# Substitutions in an antibody Fv against a molybdopterin synthase sulfur carrier subunit

The site on this Bacillales protein, the sulfur carrier subunit of molybdopterin synthase, posed a problem of mixed chemistry. Greasy side chains on its strands lay beside a short helix and loops crowded with charges of both signs. A binder had to cover the first surface while finding partners for polar groups that it cut off from water.

All structures and binding effects here were computed, and none of these antibodies was ever made or assayed.

Target sequence: MNKILFFAHLRDEVGEESVQLEVAGKTVAEVKAIVAEQYKVAKLDTAMTAINEEFAPNEEVIQDGDVIALIPPVSGG

Starting Fv: VH: EVQLVESGGGLVQPGGSLRLSCAASEISLSDATLRWVRQAPGKGLEWVSDISGESFAIYADSVKGRFSISRDNSKNTMYLQMSDLRAEDTAVYYCARELRHGGELSSVWGQGTTVTVSS VL: DIQMTQSPASLSASVGDRVTISCQASQDIDKYVNWYQHKPGRAPKLLIFDASKLQTGVPSRFSGSGSGTHFTLTISSLQPEDIATYYCLQYLSVFETFGGGTKVEIK

Structure prediction before any mutation:
């Protein structure tokens, strides 16, 4: 079981501050795809990800108990 | 009654430090996004920092590296540690609790604490 | 950063008037705008979230609309207790930004 944290507009799109999903063994990229489909969230492929408060690339594999933060990318002004 | 109360404001010299507190009563801060927003004299509102329910913090560029937001859920309190204070940090500082659940947004704000940075 | 430009900076209207406040984003921010009311000496108060959703306990004379780059807050019939400064806030980005505010006064 993993807790997924949302920031900025992602919280509004999901309707929650966080959710819990069974995603141990999946990559960050796969988690983004699962969240995008389940909660009908657009453009998660470009979101930044932190695992346990440390930046993680899309290829990183999720371990049981990991806390995953999905952060919208910074846009230029 | 549900309320957030900020404290710790005051007069401080440039380069100094202050710690602001935001204590909640009759509402839990757990799991909510907590926020600091400030208003300089004669200016509008400016977002300063957010902290998630899992203590993940985001900062405005103007304060990054100088301010540190934190939470202590056991004391139902959030903090803003301010260091290397500058004249432009002079403002009323508001704390806020925001919680998105079931597609709804709960938003509760404090009445502010004043920070004055002056020689 | 995403800039939010509010207009007008101030306005004066009579009780009962329809008041419209505009907020323009520097890029497409979909519907990710909140509107806040701030009265001197008081806590800021959320009025509208998600561009158009009325917060619980907020009078129905307040409404929000818009998407993309242009957003409005409307007060259908201005009341004396609506004297305040109103702010839009974008939250498309984690680096959230307020508009400059619109001060509303009664003639």
């Amino acid at each position: 079981m993993n807790k997924i944290l949302f920031f900025a507009h992602l919280r509004d799109e999901v309707g929650e501050e966080s959710v819990q999903l069974e995603v141990a063994g999946k990559t960050v990229a796969e988690v983004k795809a699962i969240v995008a489909e389940q909660y009908k969230v657009a453009k998660l492929d470009t979101a930044m990800t932190a695992i346990n408060e440390e930046f993680a690339p899309n290829e990183e594999v999720i371990q049981d108990g990991d806390v995953i933060a999905l952060i919208p990318p910074v846009s230029g002004g | 009654e549900v309320q957030l109360v900020e404290s710790g404001g005051g007069l401080v010299q440039p380069g100094g430090s202050l710690r602001l507190s935001c204590a909640a009563s009759e509402i839990s801060l757990s799991d909510a996004t907590l926020r600091w927003v400030r208003q300089a004299p004669g200016k509008g509102l400016e977002w300063v920092s957010d902290i998630s329910g899992e203590s993940f913090a985001i900062y405005a560029d103007s304060v990054k590296g100088r301010f540190s937001i934190s939470r202590d859920n056991s004391k139902n309190t959030m903090y803003l540690q301010m260091s290397d204070l500058r004249a432009e940090d002079t403002a009323v500082y508001y704390c806020a609790r925001e919680l998105r659940h079931g597609g709804e947004l709960s938003s509760v704000w404090g009445q502010g604490t004043t920070v004055t940075v002056s020689s | 950063d995403i800039q939010m430009t509010q207009s007008p900076a101030s306005l004066s209207a009579s009780v009962g008037d329809r008041v419209t406040i505009s907020c323009q984003a520097s890029q497409d921010i979909d519907k990710y705008v909140n509107w806040y009311q701030h009265k001197p000496g008081r806590a800021p108060k959320l009025l509208i979230f998600d561009a158009s959703k009325l917060q619980t306990g907020v009078p129905s004379r307040f409404s929000g609309s818009g998407s993309g780059t242009h957003f409005t807050l409307t007060i259908s019939s201005l009341q004396p207790e609506d004297i305040a400064t109103y702010y839009c806030l974008q939250y498309l980005s984690v680096f959230e930004t307020f508009g400059g505010g619109t001060k509303v006064e009664i003639k």

Residues were numbered sequentially along each chain, without an antibody numbering scheme. Antibody residues are marked heavy or light. Each mutant was built on the best design so far, called the template, and compared with it.

## Heavy Ser52→Ala

This substitution in CDR-H2 was predicted to strengthen binding greatly. Serine and alanine both rested against target Phe7, so the likely benefit was the removal of a hydroxyl from beside a nonpolar ring. Other contacts shifted too: heavy Ser55 gained a hydrogen bond to target Glu53 and heavy Arg100 met target Glu17, while heavy Glu54 lost target Leu5 and its salt bridge to target Lys3. The mutant became the template.

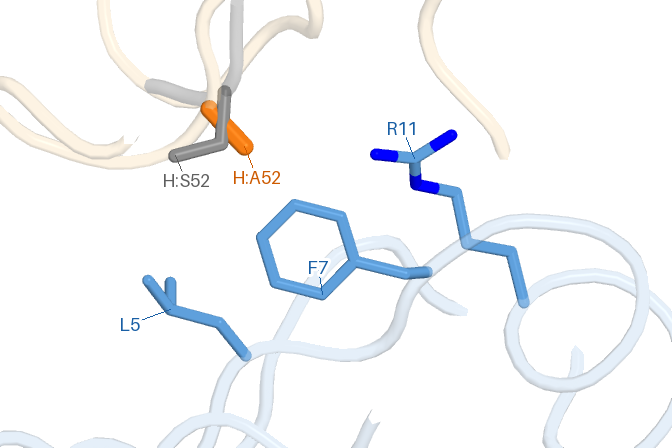
Heavy Ser52→Ala with target Leu5, Phe7 and Arg11, showing the old side chain in gray, the new one in orange and target residues in blue. The close-ups each come from a single predicted structure, whose polar contacts are dashed; the text follows the consensus of the predictions, so the two can differ.

## Light Lys31→Asn

Asparagine at this CDR-L1 position was computed to be unfavorable. The lysine had formed a salt bridge with Asp12 on the target helix, whereas the shorter, neutral amide made no lasting contact. Losing that charge pair probably explained the cost, and lysine stayed.

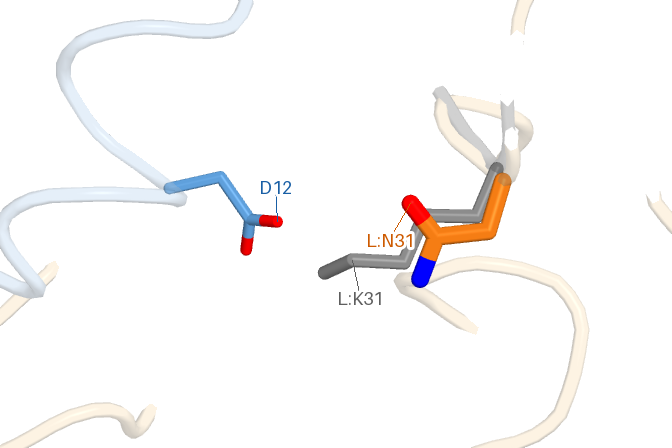
Light Lys31→Asn with target Asp12.

## Light Ser52→Thr

Predicted binding was essentially unchanged by this CDR-L2 substitution. Neither residue held a steady contact with the target, so the added methyl group had little to act on. The template kept serine.

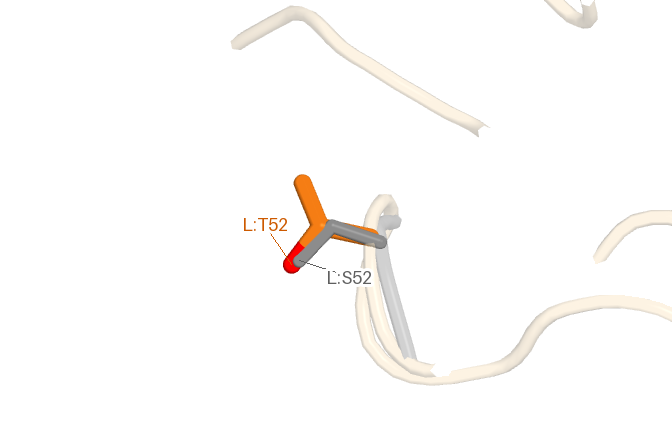
Light Ser52→Thr, with no target residue near enough to be drawn.

## Heavy Ala52→Asp

The aspartate mutant was predicted to bind much worse. It touched target Leu5 as well as Phe7, but this put a carboxylate against hydrocarbon, where it presumably shed water without compensation. The surrounding contacts reverted to those seen with serine, including the salt bridge from heavy Glu54 to target Lys3. The order of alanine, serine and aspartate suggested that this spot tolerated polarity poorly, and alanine was retained.

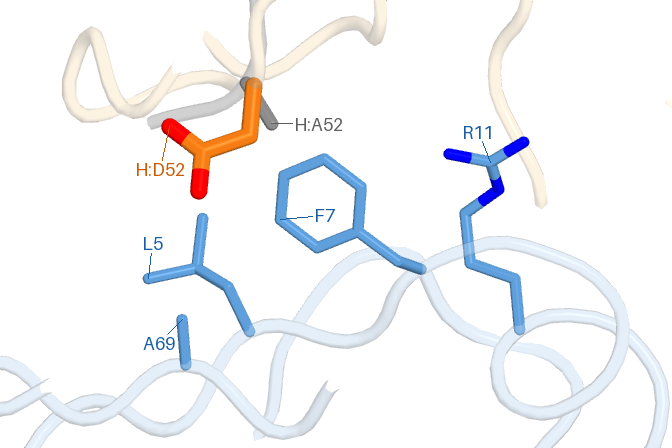
Heavy Ala52→Asp with target Leu5, Phe7, Arg11 and Ala69.

## Light Phe95→Ile

Exchanging this CDR-L3 ring for a branched aliphatic group was computed to be about neutral. Isoleucine lay against target Val74 as phenylalanine had, although heavy Arg100 lost its side-on contact with target Glu17. Either hydrophobic shape apparently sufficed beside the valine. The substitution was not adopted.

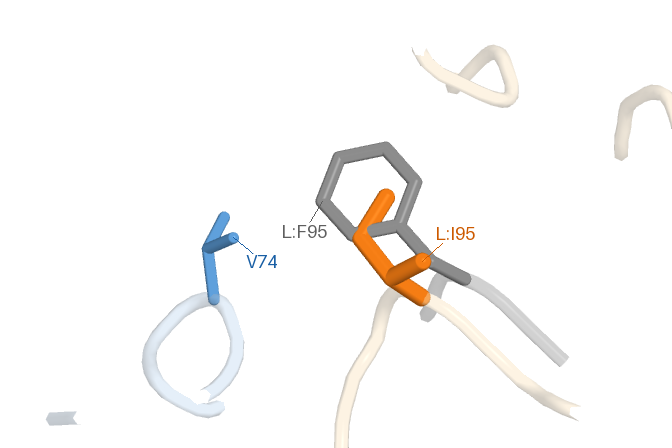
Light Phe95→Ile with target Val74.

## Light Ser93→Asp

An aspartate here in CDR-L3 was predicted to improve binding. Serine had only grazed target Ala8, but the carboxylate accepted a hydrogen bond from the backbone of Ser75 in the target's C-terminal tail. The backbone of neighboring light Leu92 also gained a hydrogen bond to target His9. The new charge thus had a polar partner, which plausibly helped seat the loop. This mutant became the template.

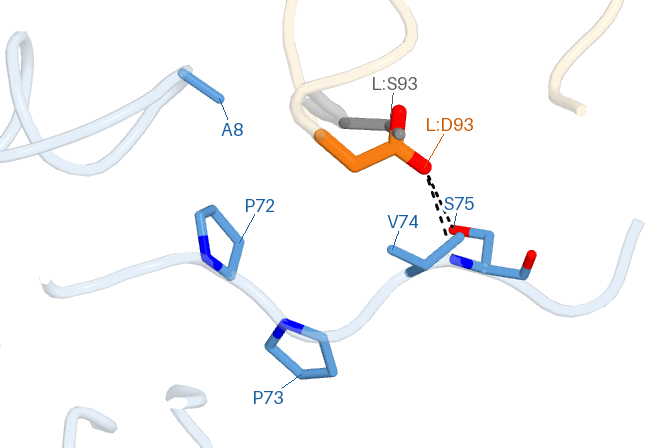
Light Ser93→Asp with target Ala8, Pro72, Pro73, Val74 and Ser75.

## Light Val94→Phe

Enlarging the next CDR-L3 residue was predicted to impair binding severely. Valine had sat against target Phe7, while phenylalanine contacted target Ile71 and Val74 instead. These were chemically suitable partners, so the contacts alone did not explain the penalty; the rigid ring may have been too bulky for the space. Valine stayed.

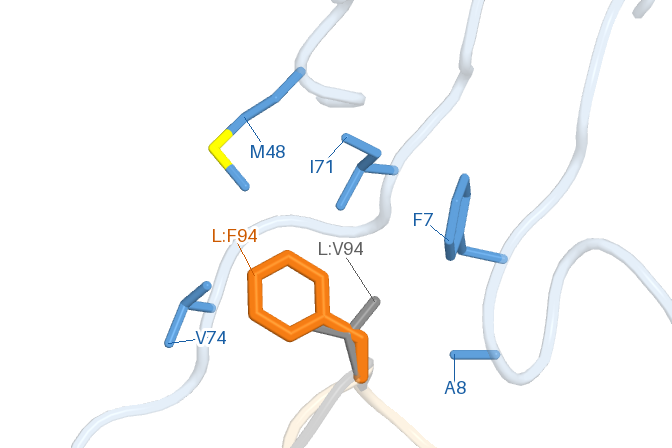
Light Val94→Phe with target Phe7, Ala8, Met48, Ile71 and Val74.

## Light Val94→Gln

Glutamine at the same position left computed binding about where it was. It too gave up target Phe7, and leaned on target Ile71. Loss of the Phe7 contact was therefore unlikely to explain the phenylalanine result by itself. A slender, flexible side chain seemed able to fit where a ring could not, but offered no reason to replace valine.

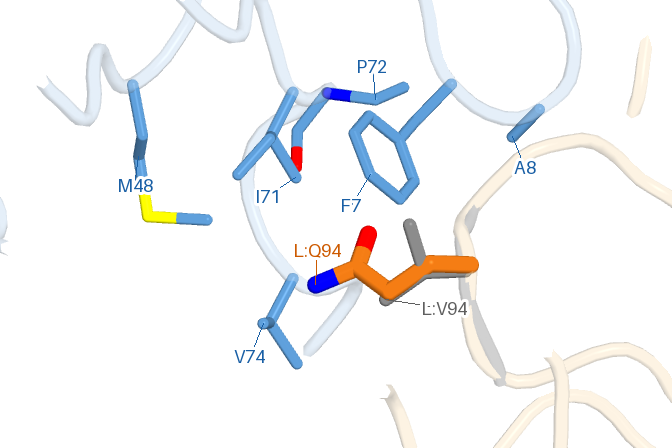
Light Val94→Gln with target Phe7, Ala8, Met48, Ile71, Pro72 and Val74.

## Heavy Thr33→Ile

This CDR-H1 substitution was computed to be strongly unfavorable. Threonine had hydrogen-bonded to target Arg11 and Glu17. Isoleucine still touched both, but the hydrogen bonds were gone. A larger, nonpolar group probably left these charged residues partly covered and unsatisfied. The template kept threonine.

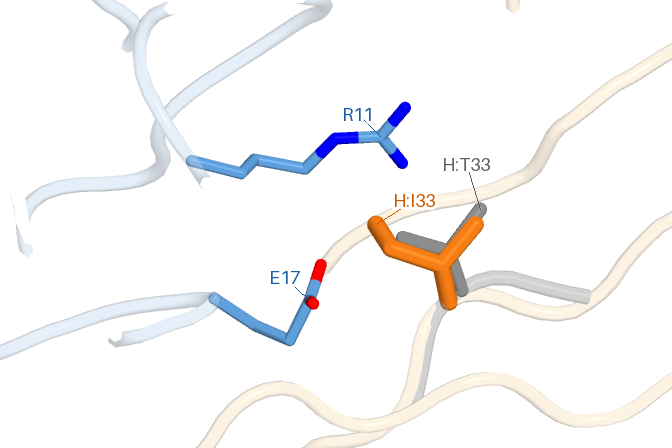
Heavy Thr33→Ile with target Arg11 and Glu17.

## Heavy Asp31→Asn

Removing this CDR-H1 charge had no clear effect on predicted binding. A salt bridge with target Lys3 became a hydrogen bond to the same residue. A neutral polar partner seemed adequate for that lysine, and aspartate was left in place.

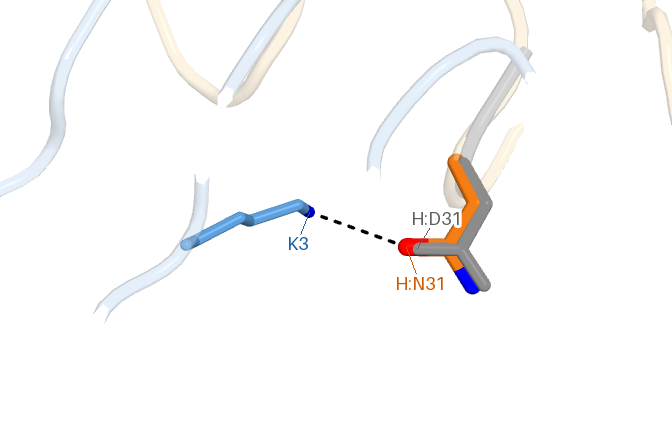
Heavy Asp31→Asn with target Lys3.

## Heavy Gly102→Phe

Despite its size, phenylalanine in this part of CDR-H3 was predicted to bind about as well as glycine. Both used their backbone to hydrogen-bond with the main chain of target Gly15 and with target Glu16. The ring added no contact, consistent with an interaction that depended little on the side chain. Glycine remained.

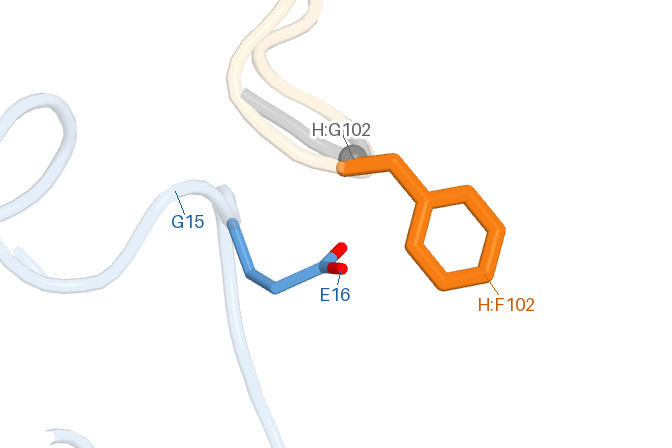
Heavy Gly102→Phe with target Gly15 and Glu16.

## Light Asp50→Gln

This CDR-L2 substitution was computed to be favorable. The aspartate had stood close to the like charge of target Asp12, whereas glutamine rested against that residue, and light Tyr91 gained a hydrogen bond to it. Relief of repulsion was the simplest explanation.

CDR-H3 adjusted as well. Heavy Arg100 exchanged a main-chain hydrogen bond with target Glu17 for a salt bridge, while coming near the like charge of target Arg11. Heavy Leu99 and His101 lost packing against target Glu17 and Glu16, respectively. The mutant became the template.

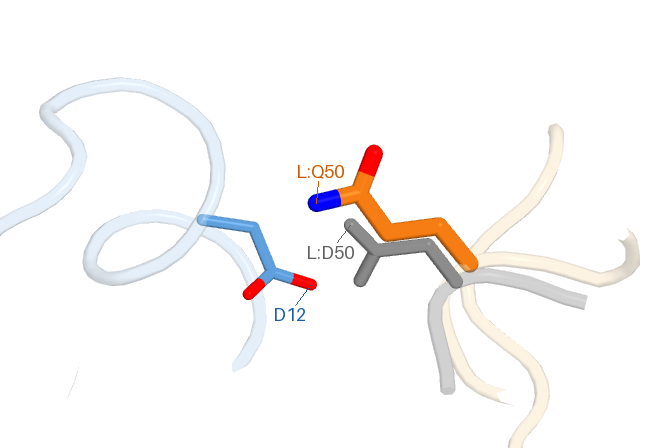
Light Asp50→Gln with target Asp12.

## Light Leu92→Trp

Tryptophan at this CDR-L3 position made little difference to predicted binding. Like leucine, it lay against target His9 and hydrogen-bonded to it through the backbone. Elsewhere, light Tyr32 gained contact with target Asp12 and heavy Thr33 lost packing against target Arg11. The larger ring found no new partner and was not carried forward.

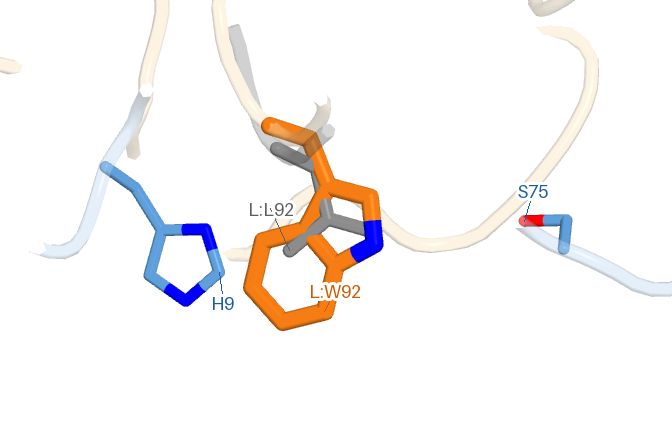
Light Leu92→Trp with target His9 and Ser75.

## Heavy Gly53→Trp

Placing tryptophan here in CDR-H2 was predicted to weaken binding. Glycine had scarcely reached target Leu5, and the indole spread over target Lys3, Leu5 and Val67. However, heavy Phe56 lost its own contact with Leu5, and CDR-H3 shifted back toward its earlier arrangement. The ring may have displaced a useful neighbor or strained a turn suited to glycine. The template was unchanged.

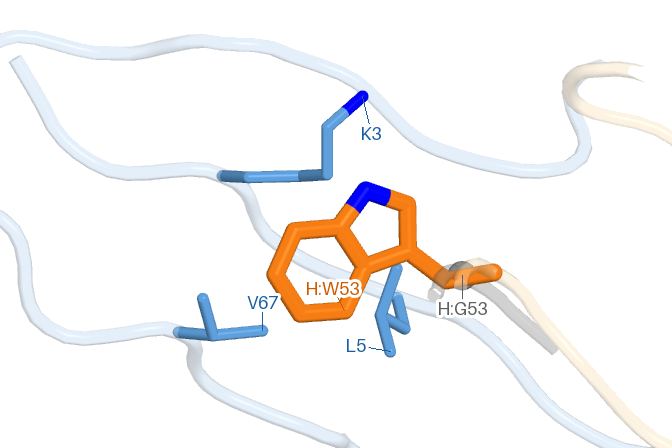
Heavy Gly53→Trp with target Lys3, Leu5 and Val67.

## Light Tyr32→Glu

The glutamate mutant in CDR-L1 was predicted to bind worse. Tyrosine had contacted target His9 and Glu13, hydrogen-bonding to the latter. Glutamate kept only the His9 contact and brought a negative charge near target Asp12. Light Leu92 also lost its hydrogen bond to His9, and heavy Thr33 its packing against target Arg11. Repulsion and lost contacts probably both contributed, and tyrosine stayed.

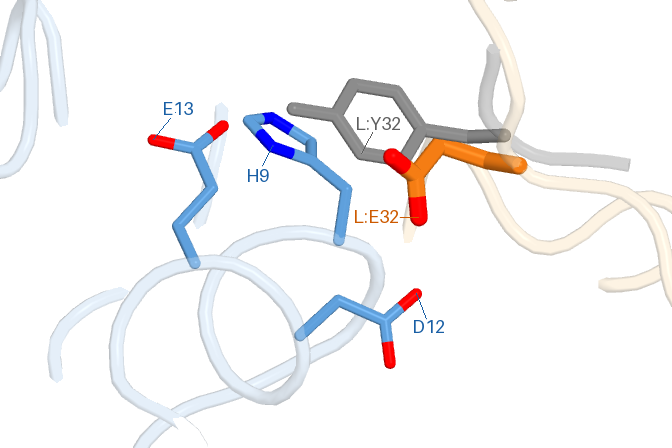
Light Tyr32→Glu with target His9, Asp12 and Glu13.

## The resulting design

The best design carried heavy Ser52→Ala, light Ser93→Asp and light Asp50→Gln. It was predicted to bind far better than the starting Fv, and its interface was modelled with confidence.

Final Fv: VH: EVQLVESGGGLVQPGGSLRLSCAASEISLSDATLRWVRQAPGKGLEWVSDIAGESFAIYADSVKGRFSISRDNSKNTMYLQMSDLRAEDTAVYYCARELRHGGELSSVWGQGTTVTVSS VL: DIQMTQSPASLSASVGDRVTISCQASQDIDKYVNWYQHKPGRAPKLLIFQASKLQTGVPSRFSGSGSGTHFTLTISSLQPEDIATYYCLQYLDVFETFGGGTKVEIK

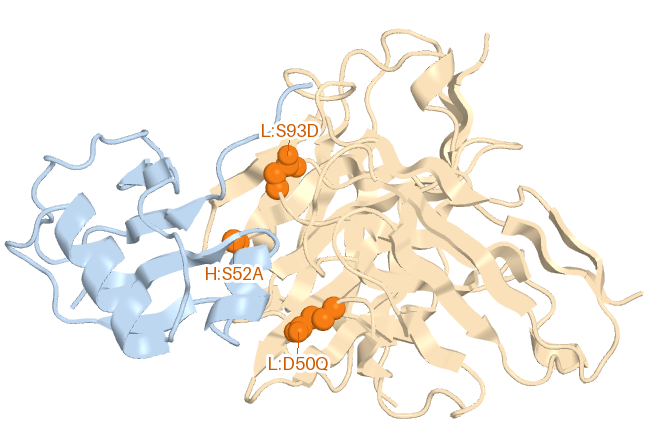
The whole final complex, with the target in pale blue, the antibody in pale orange and side chains that differ from the start as orange spheres.

## What the predictions favored at this site

On the target strands, the predictions favored close nonpolar cover of Phe7, with a small alanine at heavy 52. Heavy Phe56, Ile58 and light Val94 completed that cover, although the first two were never varied. Charge at heavy 52 and large rings at heavy 53 or light 94 were disfavored, even when they touched more target residues.

Around the helix, the models favored matched polar groups. Target Arg11 and Glu17 were better served by the hydroxyl of heavy Thr33 than by isoleucine, and Arg11 also paired with heavy Asp50 and light Glu96. Near target Asp12 and Glu13, the preferred residues were lysine at light 31, tyrosine at light 32 and neutral glutamine at light 50. Acids at the latter two positions were best avoided.

Along the target loops, backbone hydrogen bonds held CDR-H3 to Gly15, and the tail offered a main-chain partner for aspartate at light 93. Extra bulk at heavy 102 or light 92 brought no predicted gain. Overall, the predictions favored compact nonpolar groups over the strands, neutral or positive groups facing the helix acids, and a carboxylate where a hydrogen-bond donor lay within reach.